# Fitting an antibody to a mixed surface on thioredoxin

This site on thioredoxin posed a problem of mixed chemistry: methionine and phenylalanine lay among lysines, acidic residues and exposed loop backbone. A binder had to cover the nonpolar groups while leaving the polar ones either a partner or access to water.

The target sequence was: MKIVVYGTGCANCQALENNARKAVEELGVDAEIVKVKEMDKIFEAGITGTPGLGIDGEIKSMGRIPSADEIKKWINAKK

The starting antibody Fv was: VH: EVQLVQSGAEVKKPGASVKVSCKASGYTFTDHSMHWVRQAPGQGLEWIGGINIRKGITIYRRKFQGRVTMTADTSTSTVYMELSSLRSEDTAVYYCARLYPHDKLYWGQGTLVTVSS VL: DVQVTQSPSSLSASVGDRVTITCRSSQSLTDDDGDNFLSWYLHKPGKAPQLLIYEGSTRESGVPDRFSGSGSGTDFTLTISSLQPEDFATYYCMQAYDLLLTFGQGTKVEIK

Structure prediction before any mutation:
Amino acid sequence: MKIVVYGTGCANCQALENNARKAVEELGVDAEIVKVKEMDKIFEAGITGTPGLGIDGEIKSMGRIPSADEIKKWINAKK
Amino acid sequence: EVQLVQSGAEVKKPGASVKVSCKASGYTFTDHSMHWVRQAPGQGLEWIGGINIRKGITIYRRKFQGRVTMTADTSTSTVYMELSSLRSEDTAVYYCARLYPHDKLYWGQGTLVTVSS
Amino acid sequence: DVQVTQSPSSLSASVGDRVTITCRSSQSLTDDDGDNFLSWYLHKPGKAPQLLIYEGSTRESGVPDRFSGSGSGTDFTLTISSLQPEDFATYYCMQAYDLLLTFGQGTKVEIK
Repeated sequence: MKIVVYGTGCANCQALENNARKAVEELGVDAEIVKVKEMDKIFEAGITGTPGLGIDGEIKSMGRIPSADEIKKWINAKK
Repeated sequence: EVQLVQSGAEVKKPGASVKVSCKASGYTFTDHSMHWVRQAPGQGLEWIGGINIRKGITIYRRKFQGRVTMTADTSTSTVYMELSSLRSEDTAVYYCARLYPHDKLYWGQGTLVTVSS
Repeated sequence: DVQVTQSPSSLSASVGDRVTITCRSSQSLTDDDGDNFLSWYLHKPGKAPQLLIYEGSTRESGVPDRFSGSGSGTDFTLTISSLQPEDFATYYCMQAYDLLLTFGQGTKVEIK
């Protein structure tokens, strides 16, 4: 499972990354968290508001910070 | 060498539309976003929006949402910006600018658009 | 939305003067790697804007050494160490930290 955090590394992007790490840790899933910070790549992924979150190539949110609980629900929906 | 060559000056009536072109050369056109910025007389620089060329994905400043459309033609390496429902306040010099790397804009020569009755 | 505000809005100076222009942002423009997403432009009527400084402090190729940028976080400064006749222009900072690029309102540098 690959979880992508889209954003330039702002405070909101770091908060999203922390929530994603918490979700992965609490579920005990094998997931890689990857940051995409280059604006051209963010745009190419279809993100029009940062931070953005993707799970296995599917965009789950943008322009907000989903909670660890929301992220757990999305992870469980893929398993 | 990066070059952005824009279309010529336009004179329009209120309520009309204008479409400005920006032809790019000296880099891989699809690799970098193109942005549009304007300056009205006596005013500062104002970002209008940007387009990801490869995917055609656009983002517009809210002020222009609903009046602006940005498109790209990869066969001619040209970006277009169309602004509709023109008002006298839209009188400005319009610039295309390539963003690369993350905070560097390289600018076209500008296109004067005049909106008058 | 990220807002950037320049100070002063205008200034009068003489050739040879040291000029300092500040740009303050509503949120930090420094990422978790320490990279700054703030650039400076010079703009003269009838010409395209010219990039001077990018990444907060890196001078663009061909830009004279008298131009320097400094700062991080929310506070950035453009300094012209010895103003030349060609430097009378309007200066803009720009943030590129989010997908919505934002310019400061500009600082007009006029001859005294």

HC and LC denote the antibody's heavy and light chains, each numbered sequentially. All structures and changes in binding came from computation, and none was measured. Each trial edited the parent sequence, meaning the best design up to that point.

## CDR-L1 and the target's lysines

The first trial, LC D32→Q, left predicted binding about the same. The aspartate had formed salt bridges with target K35 and K37, but lay near the like charge of target E17. Glutamine gave up both attraction and repulsion and made a backbone hydrogen bond with target G9, while LC D35 picked up a salt bridge to target K37. These changes may have cancelled out, and the parent sequence stayed as it was.

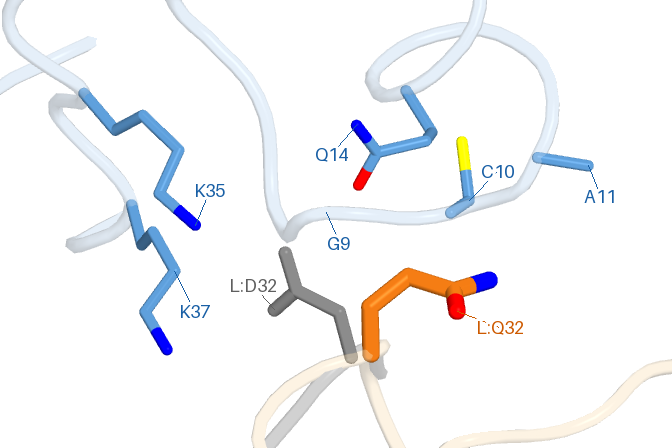
LC D32→Q, with the old side chain in gray, the new one in orange, and target residues including G9, K35 and K37 in blue. Each close-up shows one of several predicted models, with close polar atoms joined by dashes; the description keeps to bonds found in a majority of the models.

With LC D31→S, the modelled interaction got stronger, and the edit was kept. Aspartate had rested against target K37 in a salt bridge, whereas serine lay against target G9. Next door, LC D32 gained a backbone hydrogen bond with that glycine and contact with target Q14. A small neutral residue probably let this very acidic loop settle more favorably.

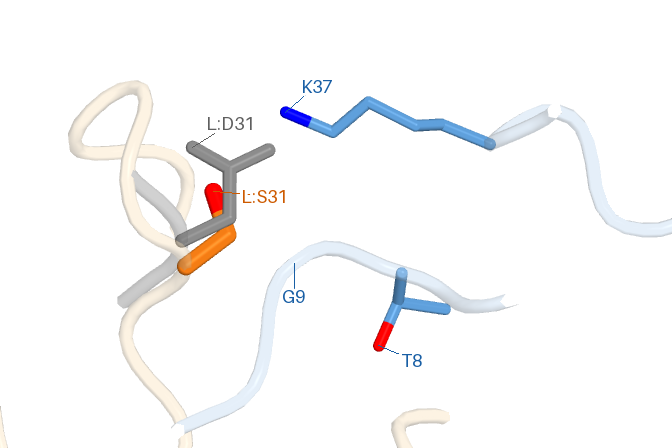
LC D31→S beside target T8, G9 and K37.

## The heavy-chain loops and the target's acidic stretch

HC T58→V / LC D33→G gave a much poorer predicted binder. The threonine, in CDR-H2, had only grazed target F43 and T48, while the aspartate had formed a salt bridge with target K37. The variant could not be placed reliably on the target, so its contacts were unknown, and neither edit could be blamed alone.

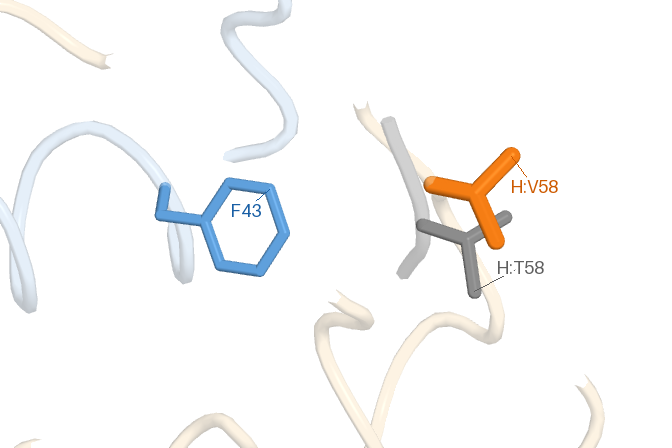
HC T58→V near target F43.

After HC D31→F, the design was predicted to bind far more weakly. This CDR-H1 aspartate had made only marginal contact with target D40, and the new complex had no dependable model. A large aromatic group may have been ill suited to this polar edge, but the contacts did not explain so large a loss.

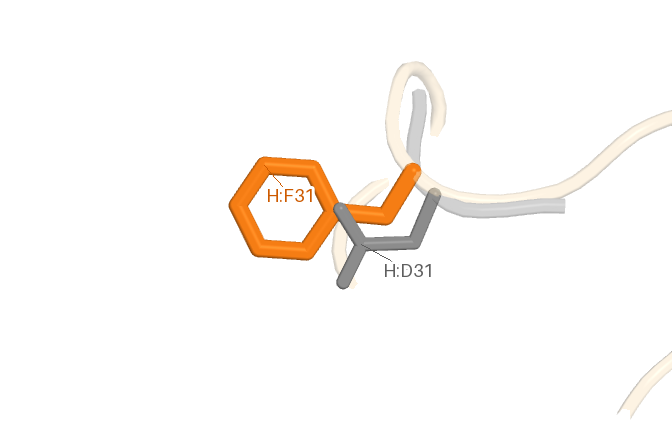
HC D31→F, with no target residue close enough to be drawn.

HC Y100→G made the modelled interaction much stronger and entered the parent sequence. The CDR-H3 tyrosine had scarcely reached target E38 and D40, and glycine only brushed the latter. Elsewhere, HC H35 gained contact with target F43, and HC N52 formed hydrogen bonds to the backbone of target F43 and E44, although some contacts with target D40 and E44 were lost. Removing the ring apparently let the heavy chain seat itself better.

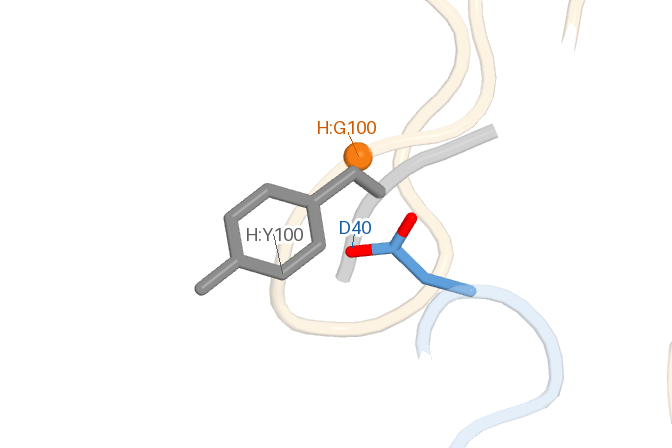
HC Y100→G near target D40, with the old binder laid onto the new pose.

The neighboring edit, HC P101→Y, produced a poorer predicted binder. Proline had lain at the fringe of target E38 and D40. Tyrosine added a hydrogen bond from its backbone to target D40, but LC D32 lost its backbone bond with target G9. Proline's rigidity may have been worth more than the added bond.

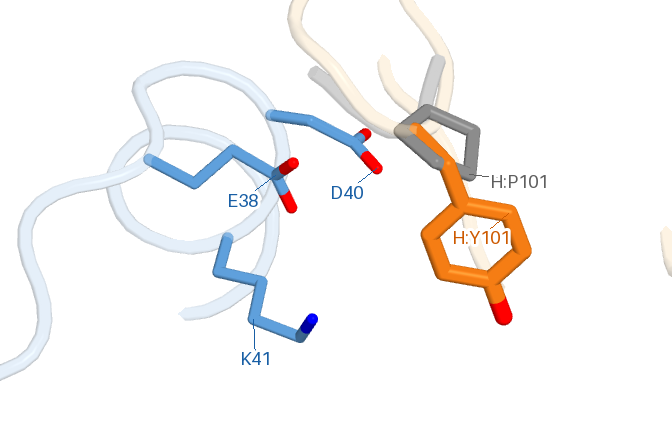
HC P101→Y beside target E38, D40 and K41.

HC D103→E weakened the modelled interaction. Despite lying against the like-charged target E38, aspartate had touched target M39 and formed hydrogen bonds to the backbone of target M39 and D40. Glutamate retained only the contacts with the methionine. Since the charge was unchanged, the extra methylene probably put the carboxylate out of register with the backbone amides.

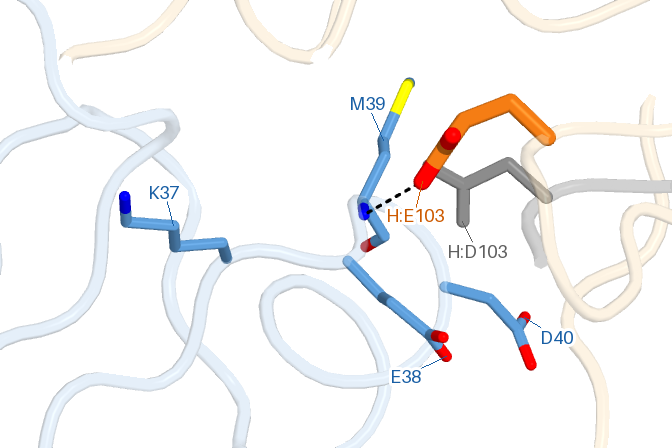
HC D103→E among target K37, E38, M39 and D40.

At the same position, HC D103→Y was predicted to bind much more weakly. Tyrosine still touched target M39, but exchanged aspartate's hydrogen bonds for one to the backbone of target K37. HC S33 gained bonds to target D40, while HC N52 and K55 lost theirs to the backbone of target F43, E44 and A45. The ring seemed to have shifted the heavy chain, loosening the grip of CDR-H2.

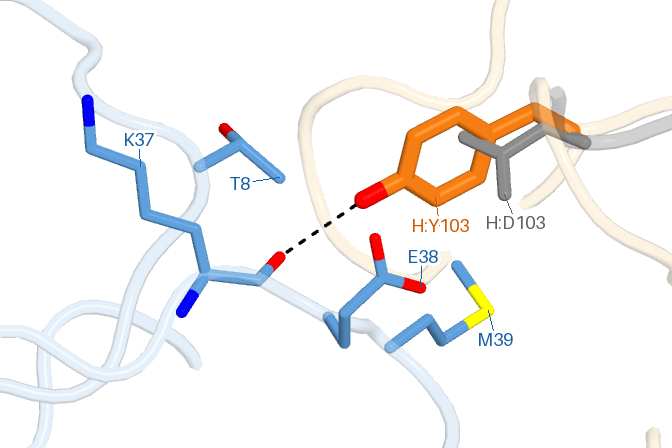
HC D103→Y near target K37, E38 and M39, with the old binder laid onto the new pose.

## The light chain against target T8 and G9

LC F37→Q yielded a far poorer predicted binder. The CDR-L1 phenylalanine had lain against target T8 and K37, which glutamine hardly reached, and LC Y97 lost its backbone hydrogen bond to target T8. The flat ring probably supplied a firm surface for the nonpolar parts of threonine and lysine that a flexible amide could not.

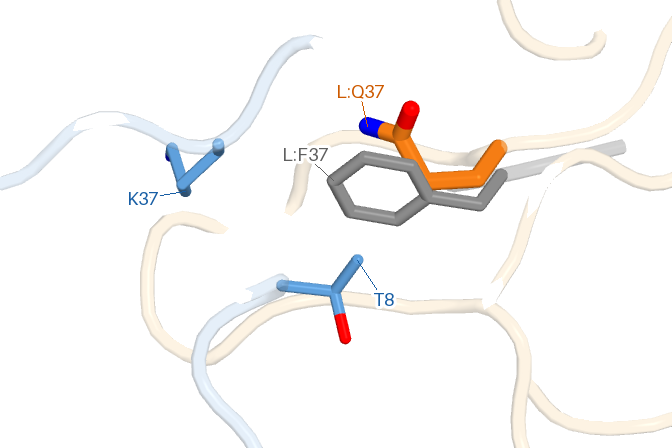
LC F37→Q beside target T8 and K37.

With LC S31→M, the modelled interaction got weaker. Serine had touched target G9, and methionine extended that contact to target T8 and K37. However, LC D32 lost its backbone bond with target G9, its contact with target Q14 and its salt bridge with target K37. The longer side chain apparently displaced its neighbor, a cost that new CDR-L3 contacts with target M39 and T50 did not repay.

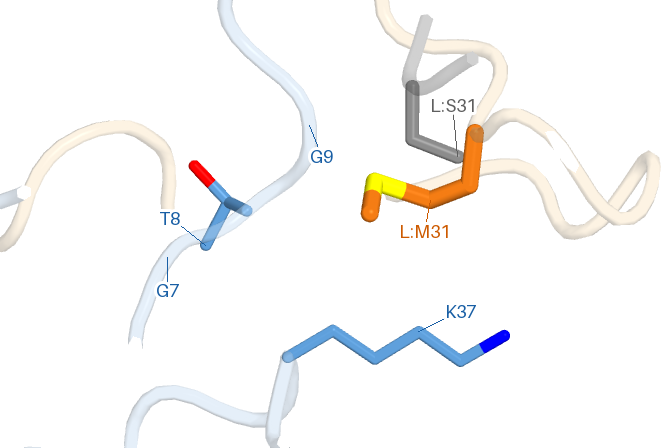
LC S31→M against target T8, G9 and K37.

## CDR-H1 and CDR-L3 around the nonpolar patch

HC D31→T / LC D98→T gave a better predicted binder, and both edits were carried forward. HC T31, like the aspartate before it, only skirted target D40 and E44. LC D98 had made no lasting contact, and its replacement just brushed target M39. Removing negative charge near an acidic surface may have helped, but the contacts offered no clear explanation, and the edits were not tested separately.

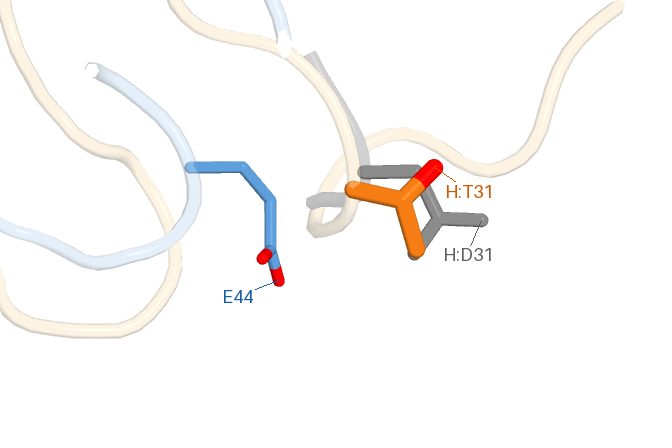
HC D31→T near target E44.

The pair HC S33→Y / LC L99→M made the modelled interaction much weaker. Serine and tyrosine both touched target F43. Leucine had fitted against target M39, F43, T48, G49 and T50, and methionine added target I42 and I47. Meanwhile, HC H32 lost its hydrogen bond to target D40, and HC R54 its salt bridge with target E44. Extra bulk from either edit may have disturbed these surrounding polar contacts.

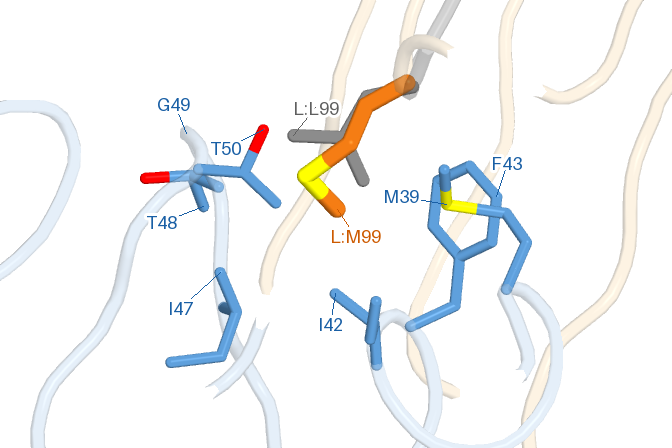
LC L99→M among target M39, I42, F43 and I47 through T50.

LC L99→K was predicted to bind far more weakly. No trustworthy arrangement of the complex emerged, so lysine's contacts could not be read. Because leucine had covered target M39 and F43, a likely cause was the cost of burying a charge against nonpolar side chains.

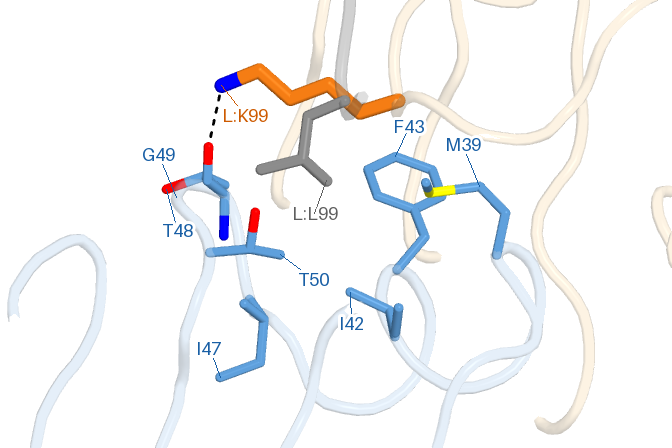
LC L99→K with target M39, I42, F43 and I47 through T50.

## Polar and nonpolar contacts of CDR-L1 and CDR-H3

LC S31→R / LC D33→G resulted in a poorer predicted binder. In the parent sequence, serine by now formed a hydrogen bond to target K37, and aspartate made salt bridges with target K35 and K37. Arginine put a positive charge against target K37, glycine made no stable contact, and LC D32 lost its hold on target G9 and Q14. Both edits plausibly spoiled the charge match with the lysines, though their shares were unresolved.

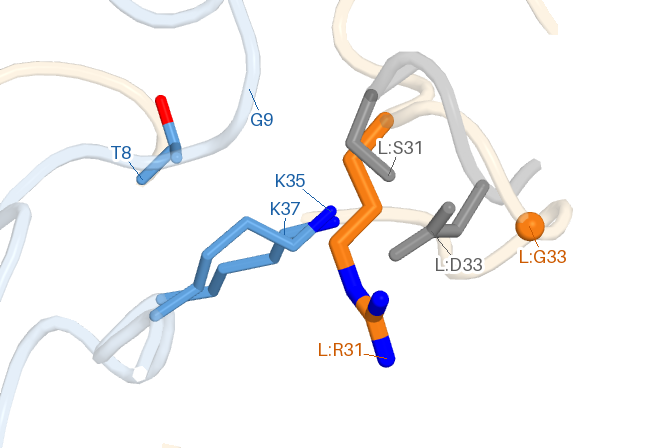
LC S31→R / LC D33→G near target T8, G9, K35 and K37.

After HC D103→I / LC F37→Y, the modelled interaction got much weaker. Isoleucine, whose side chain cannot form hydrogen bonds, lost aspartate's bonds to the backbone of target M39 and D40 and hardly met the methionine. Tyrosine kept phenylalanine's contact with target T8 but not with target K37. The loss was consistent with the other HC D103 variants, although the tyrosine could also have contributed.

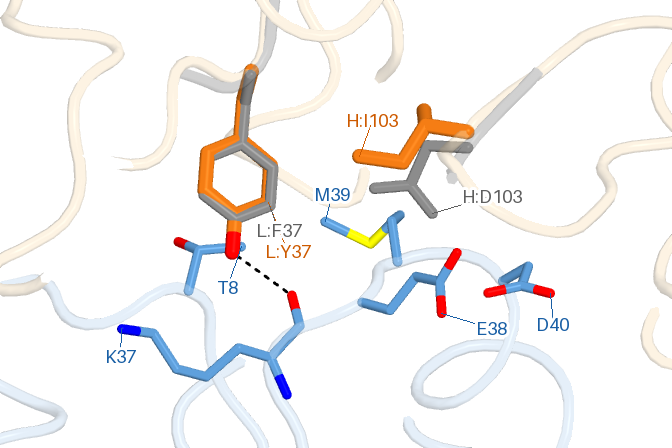
HC D103→I / LC F37→Y near target T8, K37, M39 and D40.

LC D32→L made little difference to predicted binding. Leucine preserved the backbone bond with target G9 and lay against target C10 and Q14, giving up both the salt bridge with target K37 and the repulsion from target E17. As with glutamine, the position seemed tolerant, perhaps because a backbone bond needs no particular side chain.

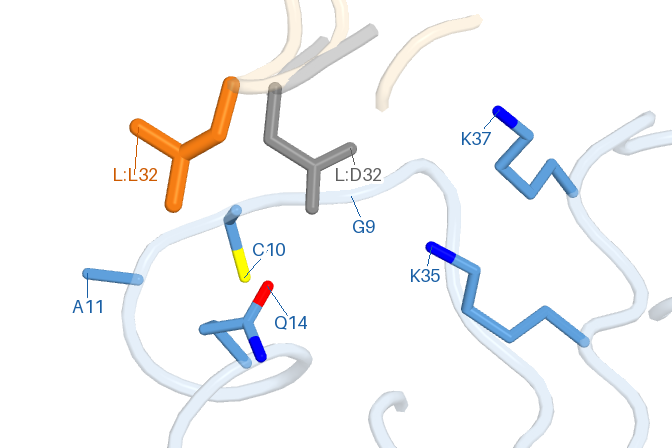
LC D32→L beside target G9, C10, Q14 and K37.

With HC L99→F, the design was expected to bind more weakly. This CDR-H3 leucine had touched target M39, D40 and F43, and phenylalanine lost the contact with target F43. The rigid ring probably fitted the space less well than the branched side chain.

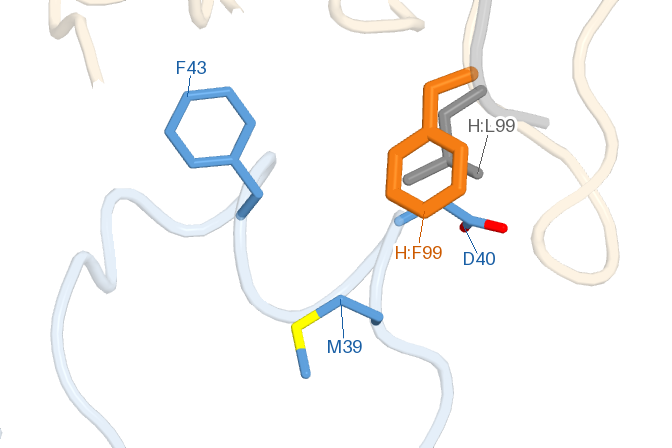
HC L99→F beside target M39, D40 and F43.

## What this surface asked of a binder

The best design carried HC D31→T / HC Y100→G / LC D31→S / LC D98→T and was predicted to bind much more tightly than the starting antibody.

Its sequence was: VH: EVQLVQSGAEVKKPGASVKVSCKASGYTFTTHSMHWVRQAPGQGLEWIGGINIRKGITIYRRKFQGRVTMTADTSTSTVYMELSSLRSEDTAVYYCARLGPHDKLYWGQGTLVTVSS VL: DVQVTQSPSSLSASVGDRVTITCRSSQSLTSDDGDNFLSWYLHKPGKAPQLLIYEGSTRESGVPDRFSGSGSGTDFTLTISSLQPEDFATYYCMQAYTLLLTFGQGTKVEIK

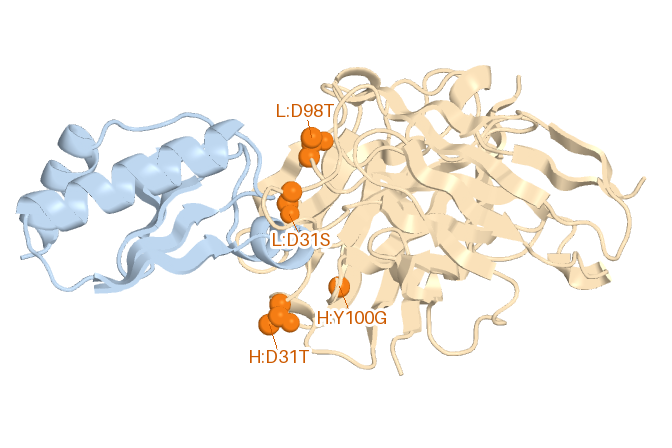
The final complex, with the target in pale blue, the binder in pale orange, and side chains that differ from the start as orange spheres.

The predictions favored leucine at both HC 99 and LC 99 against target M39 and F43, phenylalanine at LC 37 against target T8 and K37, and aspartate at HC 103 to meet the backbone of target M39 and D40. Around these anchors, they preferred glycine at HC 100, proline at HC 101 and a small neutral serine at LC 31. Support for threonine at HC 31 and LC 98, and for keeping LC D33 opposite the target's lysines, came only from paired edits. LC 32 accepted acidic, amide and aliphatic side chains alike.

The predictions disfavored a positive charge at LC 99, a longer or aromatic replacement for HC D103, and added bulk at HC 31, HC 99 or LC 31. Larger side chains sometimes touched more of the target yet gave poorer predicted binders, so the models favored a close fit that left the neighboring hydrogen bonds intact.